Client: The target is a Bet v I/Major latex protein domain-containing protein from asterids: MDQLEKLETSIPISSSADKFFNFFRNDMNLLVNVVPANFQSVELISGEDGSVGAVKRWKYVLGEISLSVDLETVAIDDGARSISFKAVDGDVLVLYMTYGFTIAVSDGLVVWTIFYEKAFITAPPPDAYAAFATMASKLVDIYLLTH

My starting minibinder is: MKKKKIIESDEEVFERLGKFGPKVLKRALKFLKAQYKAGLVSNPEDAEELMEYIEEVLEKLER

Backbone model:
């Protein structure tokens, strides 16, 4: 019996919901330019960019540690302004058997829902990744308001 | 007091962690320590136990 858990963080945004969603839907590679301190590189590994099934390798920095994750796009719902990813390889899978997240955008708000299964009963919830999502969302919002 | 993984036996955990290799495990350990030092872990005693466990696995893999 697997135990899927979730951790949700909500961030107020000033950009329009369409513009904010479009960033993650179509322009997410720009995170390496918008938040370069934390997003080092992104590479398409397989599939088509912008489509369900695409796998991208992200190199990123948290806690001054360089990390890597291969994220598969697993769902896109343009009408609901939501997009979902799952880790298929990477550093995050040492502590979590399953790791993924959904980004859902509405007027004035973005909600990140992280879904995970701990690999160890002693593993912490992924609060560091929720904080990362919060910081990235705030910087993306600023970027969109000035471009 | 032994804390067990949620999904796997001890042998299965060692095999899975071994597939990542020492380099990846060292990064995971460093990141867990960074979270611990930053106060980002809700249960510090659990994090300490996990860090110790990963250190034991690393020691076995590097022998």
């Amino acid at each position: 019996m697997d135990q899927l858990e979730k951790l949700e963080t909500s961030i107020p945004i000033s950009s329009s919901a369409d513009k904010f969603f479009n960033f993650f839907r179509n322009d997410m590679n720009l995170l390496v330019n918008v938040v370069p301190a934390n997003f080092q590189s992104v590479e398409l590994i397989s599939g088509e960019d912008g489509s369900v099934g695409a796998v991208k390798r992200w190199k990123y920095v948290l806690g001054e540690i360089s990390l890597s994750v291969d994220l598969e796009t697993v769902a896109i719902d343009d009408g609901a302004r939501s997009i979902s990813f799952k880790a298929v390889d990477g550093d995050v899978l040492v502590l979590y058997m399953t790791y993924g997240f959904t980004i859902a955008v509405s007027d004035g708000l973005v909600v990140w829902t992280i879904f995970y299964e701990k690999a160890f009963i002693t593993a912490p919830p992924p609060d560091a990744y929720a904080a990362f999502a919060t910081m990235a969302s705030k910087l993306v919002d600023i970027y969109l308001l000035t471009h | 007091m032994k804390k067990k993984k949620i999904i796997e036996s001890d042998e299965e955990v060692f095999e899975r962690l071994g597939k990542f290799g020492p380099k990846v495990l060292k990064r995971a350990l460093k990141f867990l320590k960074a979270q611990y030092k930053a106060g980002l872990v809700s249960n510090p005693e659990d994090a300490e136990e996990l860090m110790e466990y990963i250190e034991e696995v690393l020691e076995k893999l590097e022998r």

Consultant: Every structure and binding change we discuss is computed by a prediction model, not measured.

Client: Is the binder predicted to be worse after A47→I than the parent sequence is?

Consultant: No, it is predicted to bind about the same. In the binder's third helix, A47 grazes target T122, whereas isoleucine rests against target P124. Binder L32 gains a contact, but V41 and F31 each lose one, and R16 loses a backbone hydrogen bond. These changes may cancel out. The parent sequence stays.

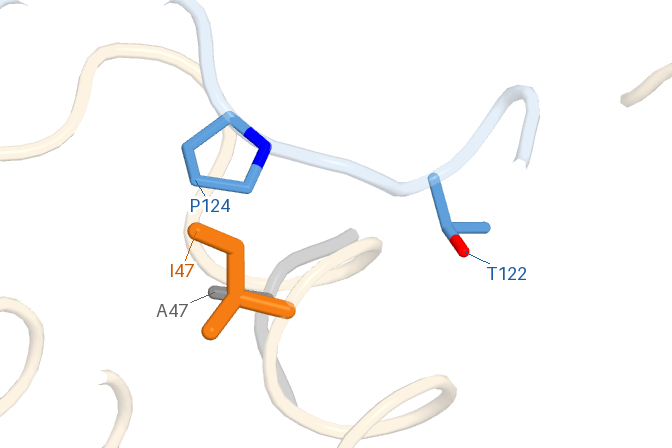
A47→I near target T122 and P124, with the old side chain gray, the new one orange and target residues blue. These views use one predicted model apiece and draw its polar contacts as dashes; the discussion ignores those that don't recur across predictions.

Client: Is predicted binding preserved, improved, or reduced following K3→R?

Consultant: Preserved. Neither residue makes a steady target contact from this loop near the binder's N-terminus, and both are positive, so there is probably little to change. K3 stays.

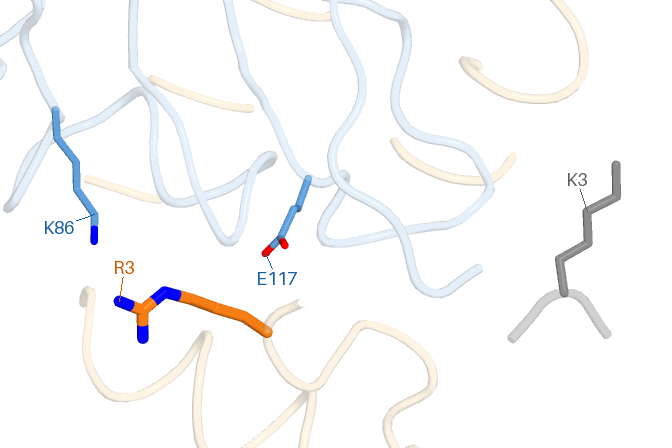
K3→R near target K86 and E117, with the old binder laid onto the new pose.

Client: Tell me whether the D46→E mutant is expected to gain or lose affinity.

Consultant: It loses a great deal of predicted affinity. Both residues sit against target T122 from the binder's third helix. Glutamate keeps the charge and adds one carbon, but the contacts don't explain so large a drop. We keep D46.

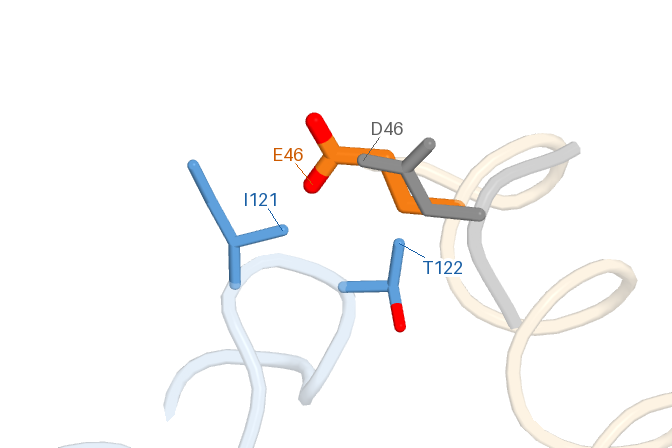
D46→E beside target I121 and T122.

Client: Does R27→F make a worse binder than the parent sequence in the model?

Consultant: Yes, it is predicted to bind far worse. R27, in the binder's second helix, forms a salt bridge with target D91, and the mutant has no reliable bound structure. Phenylalanine cannot pair with a carboxylate in that way, which suggests the positive charge matters. R27 stays.

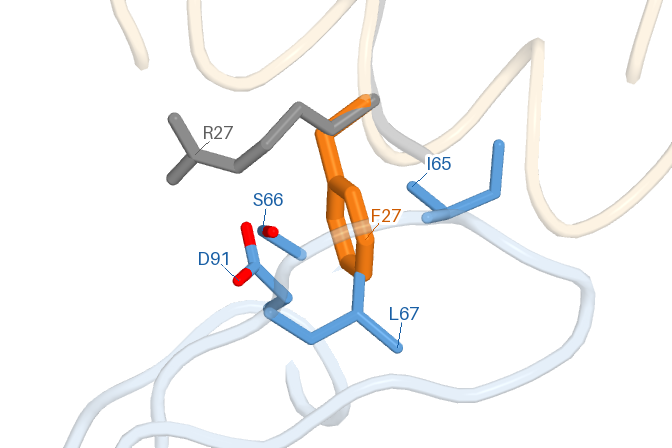
R27→F laid onto the parent's pose, near target I65, S66, L67 and D91.

Client: Is modelled binding preserved, improved, or reduced following L25→N/A47→N?

Consultant: Sharply reduced, and the model cannot place the mutant with confidence. Binder L25, in the second helix, lies against target V94, while A47 only brushes target T122. A polar amide is a plausible mismatch for valine, but neither replacement is tested alone. Both are dropped.

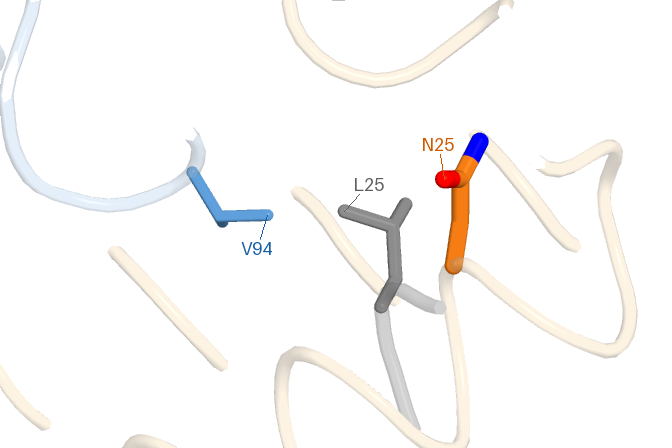
L25→N laid onto the parent's pose, beside target V94.

Client: Does the R16→A mutant gain or lose predicted affinity?

Consultant: It loses heavily, and its binding position becomes uncertain. From the binder's first helix, R16 hydrogen-bonds to the backbone of target V94 and leans on target M97. Alanine offers neither the reach nor the side-chain donor. Since A47→I loses that bond harmlessly, the bond alone is probably not the whole explanation. R16 stays.

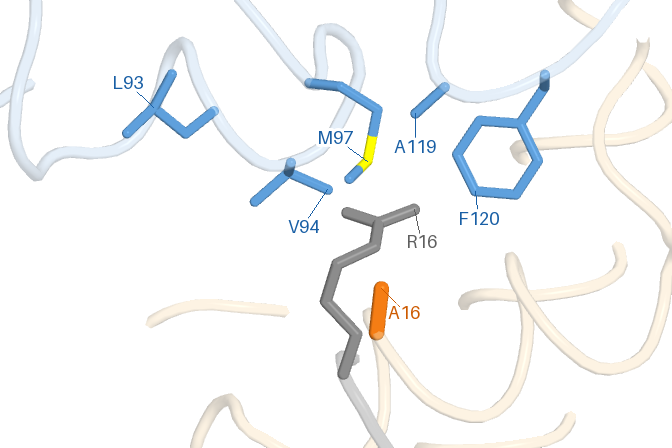
R16→A laid onto the parent's pose, near target L93, V94, M97, A119 and F120.

Client: Would you expect K3→F/R16→M to bind worse than the parent sequence?

Consultant: Yes, far worse by prediction, with no dependable docking. Binder K3 has no steady contact to lose. At 16, methionine restores much of the length alanine lacks, but not arginine's charge or hydrogen bonding. That makes it the likelier cause, although phenylalanine at 3 could contribute. Neither is kept.

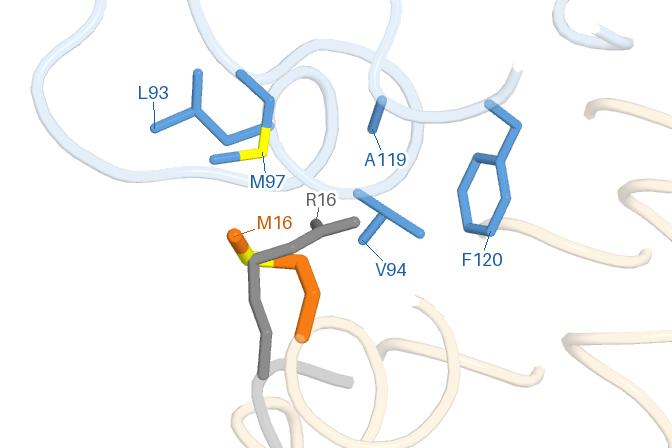
R16→M laid onto the parent's pose, near target V94, M97 and F120.

Client: Is binding computed to be preserved, improved, or reduced following I6→L?

Consultant: Preserved. I6, in the binder's N-terminal loop, skims target K118 and A119, and leucine settles more fully against K118. Swapping similar hydrophobic side chains at this marginal contact seems to matter little. The parent sequence is unchanged.

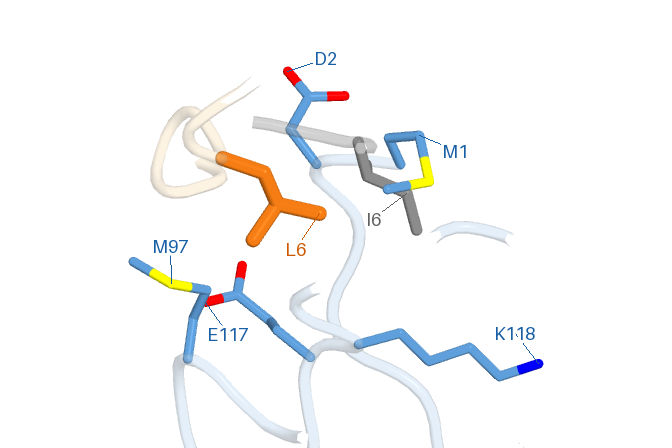
I6→L near target M97, E117 and K118, with the old binder laid onto the new pose.

Client: Tell me whether the model has V41→H gaining or losing affinity.

Consultant: It loses predicted affinity. Both residues touch target P124 from the loop between the binder's second and third helices. Binder L32 picks up target L95, while R16 loses its bond to the target backbone. Those two shifts also accompany A47→I, so the larger, more polar histidine may simply suit the proline less well. V41 stays.

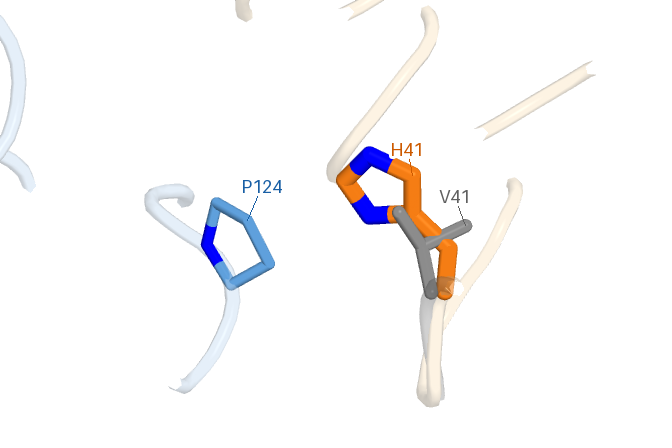
V41→H beside target P124.

Client: Is the binder predicted to be worse after F20→R?

Consultant: Yes, its predicted binding is much worse, and no trustworthy complex emerges. F20, in the loop after the binder's first helix, covers target L93 and V94. A flexible, charged arginine is probably a poor substitute for a ring on these hydrophobic side chains. We discard it.

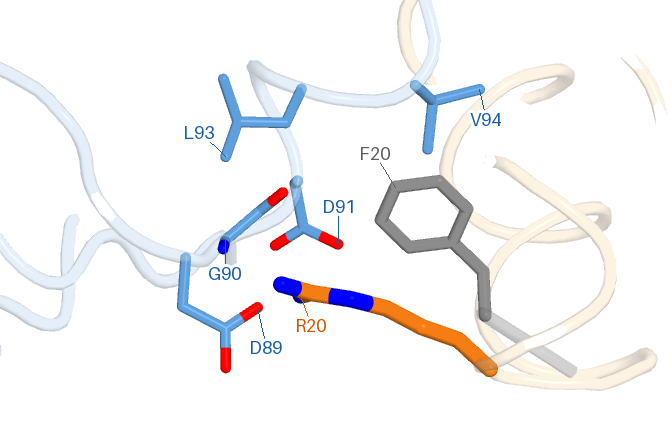
F20→R laid onto the parent's pose, near target D91, L93 and V94.

Client: Is predicted binding preserved, improved, or reduced following K30→Y/L50→W?

Consultant: Greatly reduced, with no convincing bound arrangement. Binder K30, in the second helix, lies along target I65. L50, in the third, nestles among target L95, F120, T122 and A123. Tryptophan may be too bulky there, but its effect can't be separated from the tyrosine's. Neither carries forward.

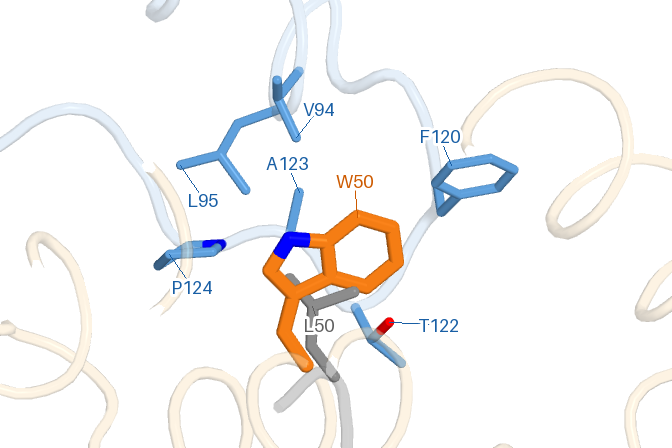
L50→W among target L95, F120, T122 and A123.

Client: Is the F20→H/G21→P mutant expected to gain or lose affinity?

Consultant: It gains predicted affinity and becomes the parent sequence. Histidine keeps a ring against target V94 but gives up L93. Neither glycine nor proline at 21 has a steady target contact, though proline may stiffen this binder loop.

Elsewhere, binder E8 now meets target F120 and hydrogen-bonds to the backbone of target I121. Binder R16 leaves target V94 and M97 to bond with the backbone of A119, and binder Y53 loses target F120. The new bonds may explain the gain, but neither replacement can take sole credit.

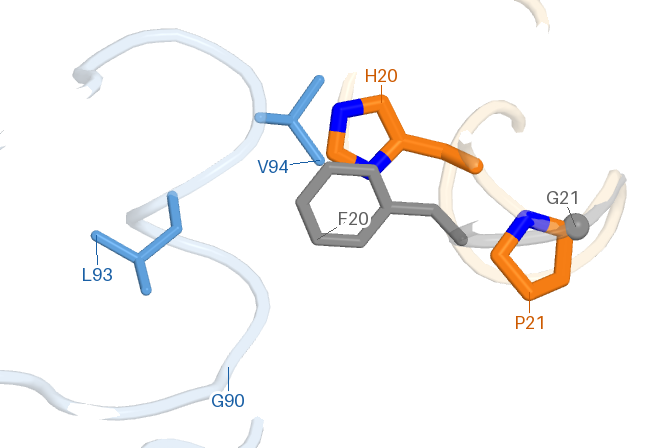
F20→H/G21→P near target G90, L93 and V94.

Client: Does R27→E/F31→I bind worse than this parent sequence in the model?

Consultant: Yes, predicted binding is far worse, and the mutant's placement is unreliable. In the binder's second helix, R27 pairs with target D91 and touches L67, while F31 spans target L62, L67, A128 and Y129. Glutamate would be expected to repel D91, and isoleucine to cover less surface. Either could be responsible, and both are dropped.

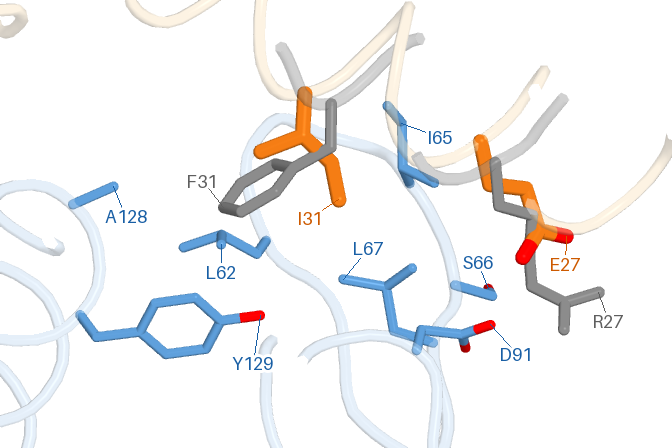
R27→E/F31→I near target L62, L67, D91, A128 and Y129.

Client: Is modelled binding preserved, improved, or reduced following L17→R/L40→I?

Consultant: Severely reduced, without a credible docked structure. L17, in the binder's first helix, presses on target F120, and binder loop residue L40 meets target A128. Putting a charge into a hydrophobic contact looks the more disruptive change, but this pair cannot establish that. Both leucines stay.

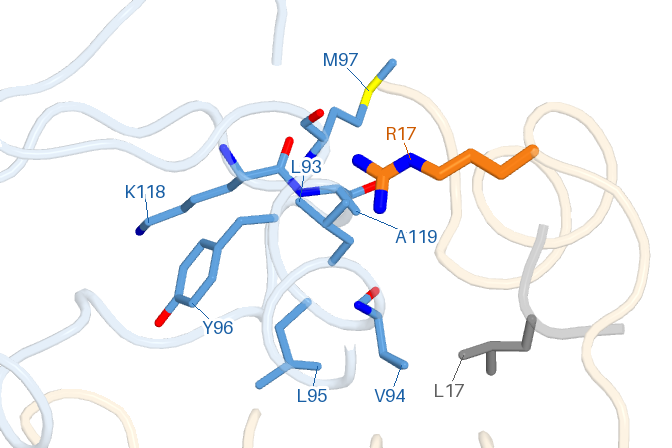
L17→R laid onto the parent's pose, near target V94, L95, M97 and A119.

Client: Tell me whether L50→I gains or loses predicted affinity.

Consultant: It loses a lot. In this parent sequence, L50 contacts target F120, T122 and A123, whereas isoleucine retains only T122. Binder L25 gains target V94, but binder L40 and V41 lose target A128 and P124. Isoleucine is the same size but branches nearer the backbone, so shape appears to matter here. L50 stays.

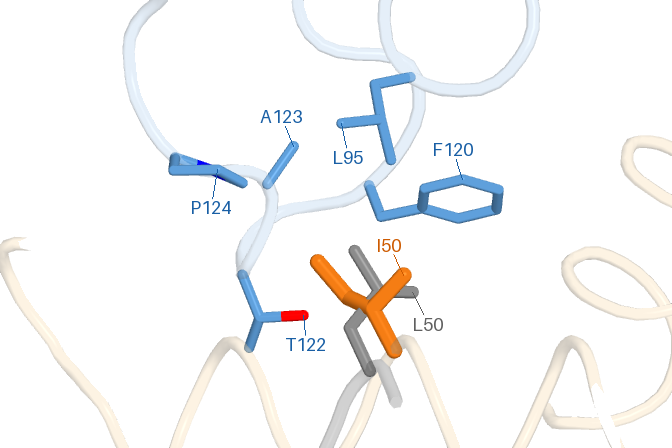
L50→I near target F120, T122, A123 and P124.

Client: Is the binder expected to be worse after E8→I?

Consultant: Yes, it is predicted to bind far worse. From the binder's N-terminal loop, E8 rests on target F120 and I121 and hydrogen-bonds to the I121 backbone. Isoleucine's side chain cannot make that bond and only grazes target M1 and F120. Binder V13 and R16 also lose their packing against target F120 and A119, respectively, suggesting that E8 steadies this region. We keep it.

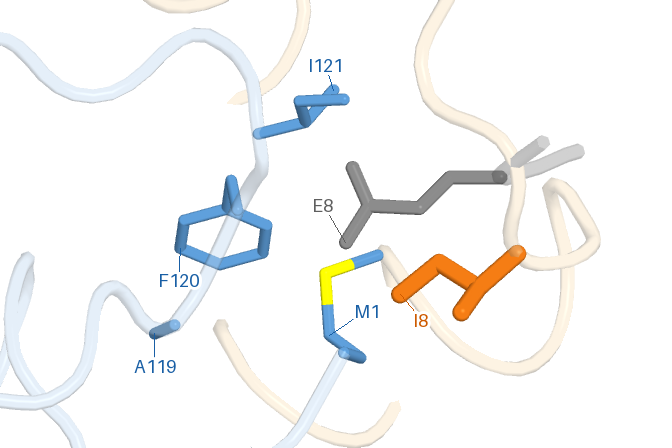
E8→I near target M1, A119, F120 and I121.

Client: Is computed binding preserved, improved, or reduced following E8→L?

Consultant: Reduced, though less than with isoleucine. Leucine also lacks the hydrogen bond and makes only glancing contact with target A119 and F120. Binder R16 regains target M97, while binder L40 loses target A128. Together, the two mutants suggest that a hydrophobic side chain cannot stand in for the polar bond. E8 remains.

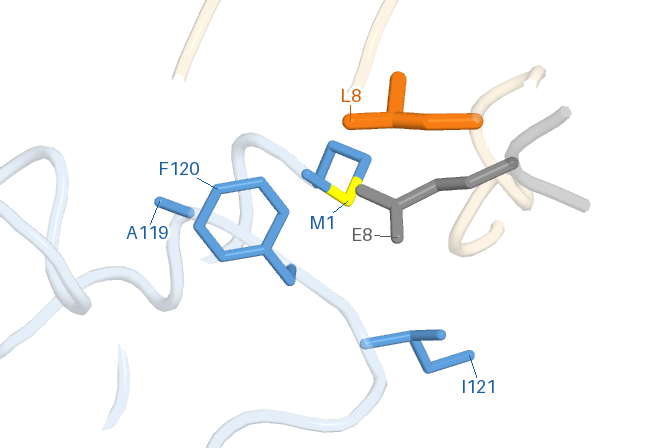
E8→L near target M1, A119, F120 and I121.

Client: Does the model have the V13→P/L17→R mutant gaining or losing affinity?

Consultant: It loses much of its predicted affinity and has no well-defined binding position. Both original residues meet target F120 from the binder's first helix. Proline may distort that helix, and arginine brings charge into the contact. L17→R has now appeared in two much weaker predicted binders, but never alone. Neither replacement is kept.

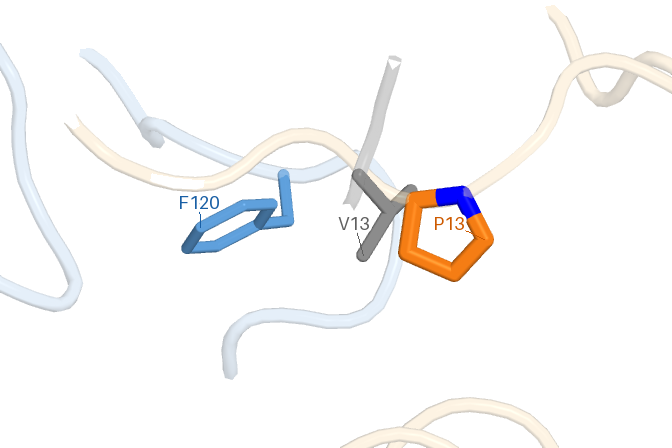
V13→P laid onto the parent's pose, beside target F120.

Client: Is the binder predicted to be worse after A28→V than the parent sequence is?

Consultant: No, it is predicted to bind better. In the binder's second helix, A28 touches only target V94, while valine reaches D91, V94 and L95. Binder V24, L25 and F31 gain contacts with target D91, V94 and I65, respectively. Binder Q35 and L40 lose target A128, and binder F31 loses target Y129. The extra methyl groups probably fill spare room against the target helix. This becomes the parent sequence.

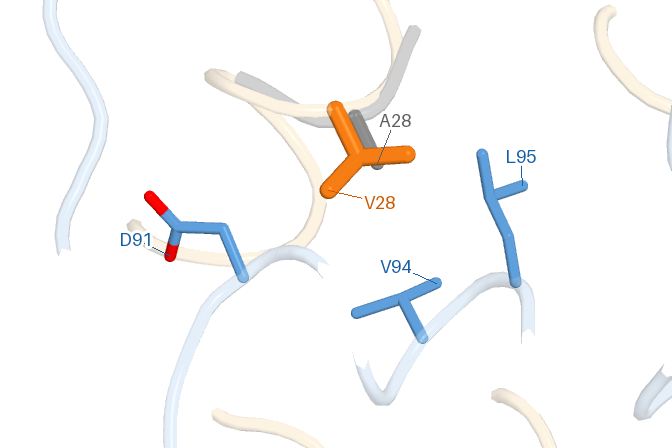
A28→V against target D91, V94 and L95.

Client: Which design comes out best overall?

Consultant: The one carrying F20→H/G21→P/A28→V. It is predicted to bind far better than the starting design, with a confidently modelled interface. Its sequence is: MKKKKIIESDEEVFERLGKHPPKVLKRVLKFLKAQYKAGLVSNPEDAEELMEYIEEVLEKLER

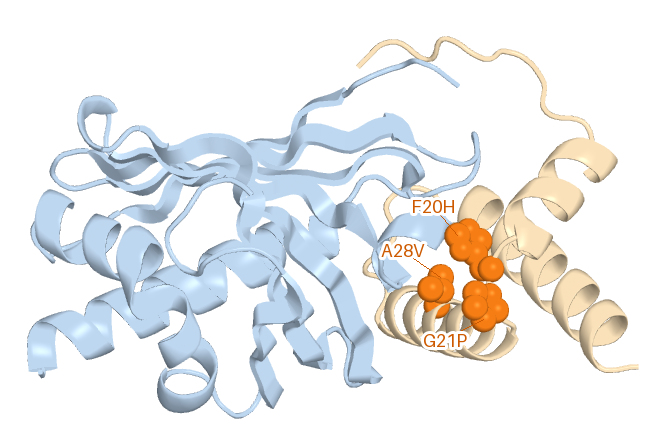
The final complex, with the target pale blue, the binder pale orange and the side chains changed from the start as orange spheres.

Client: What does this target want from a binder?

Consultant: The predictions favor close-fitting hydrophobic side chains supported by specific polar contacts. Around target F120, that means binder V13, L17 and L50, with leucine preferred to isoleucine at 50. Around target V94 and L95, it means binder L25, V28 and L32, plus a ring at 20, where histidine does best when paired with P21. Binder F31 covers target L62, I65 and A128. Support for 13, 17, 25 and 31 comes from contacts and paired replacements, and for 32 from contacts alone.

The favored polar residues are binder R27 for the salt bridge with target D91, and E8 and R16 for hydrogen bonds to the target backbone at I121 and A119. Binder D46 is preferred to glutamate beside target T122, for reasons that remain unclear.

The predictions argue against replacing those polar residues with hydrophobic ones, against arginine at 20 or histidine at 41, and more tentatively against charge at 17 or extra bulk at 50. Binder positions 3, 6 and 47 tolerate the single replacements tried, with no predicted gain.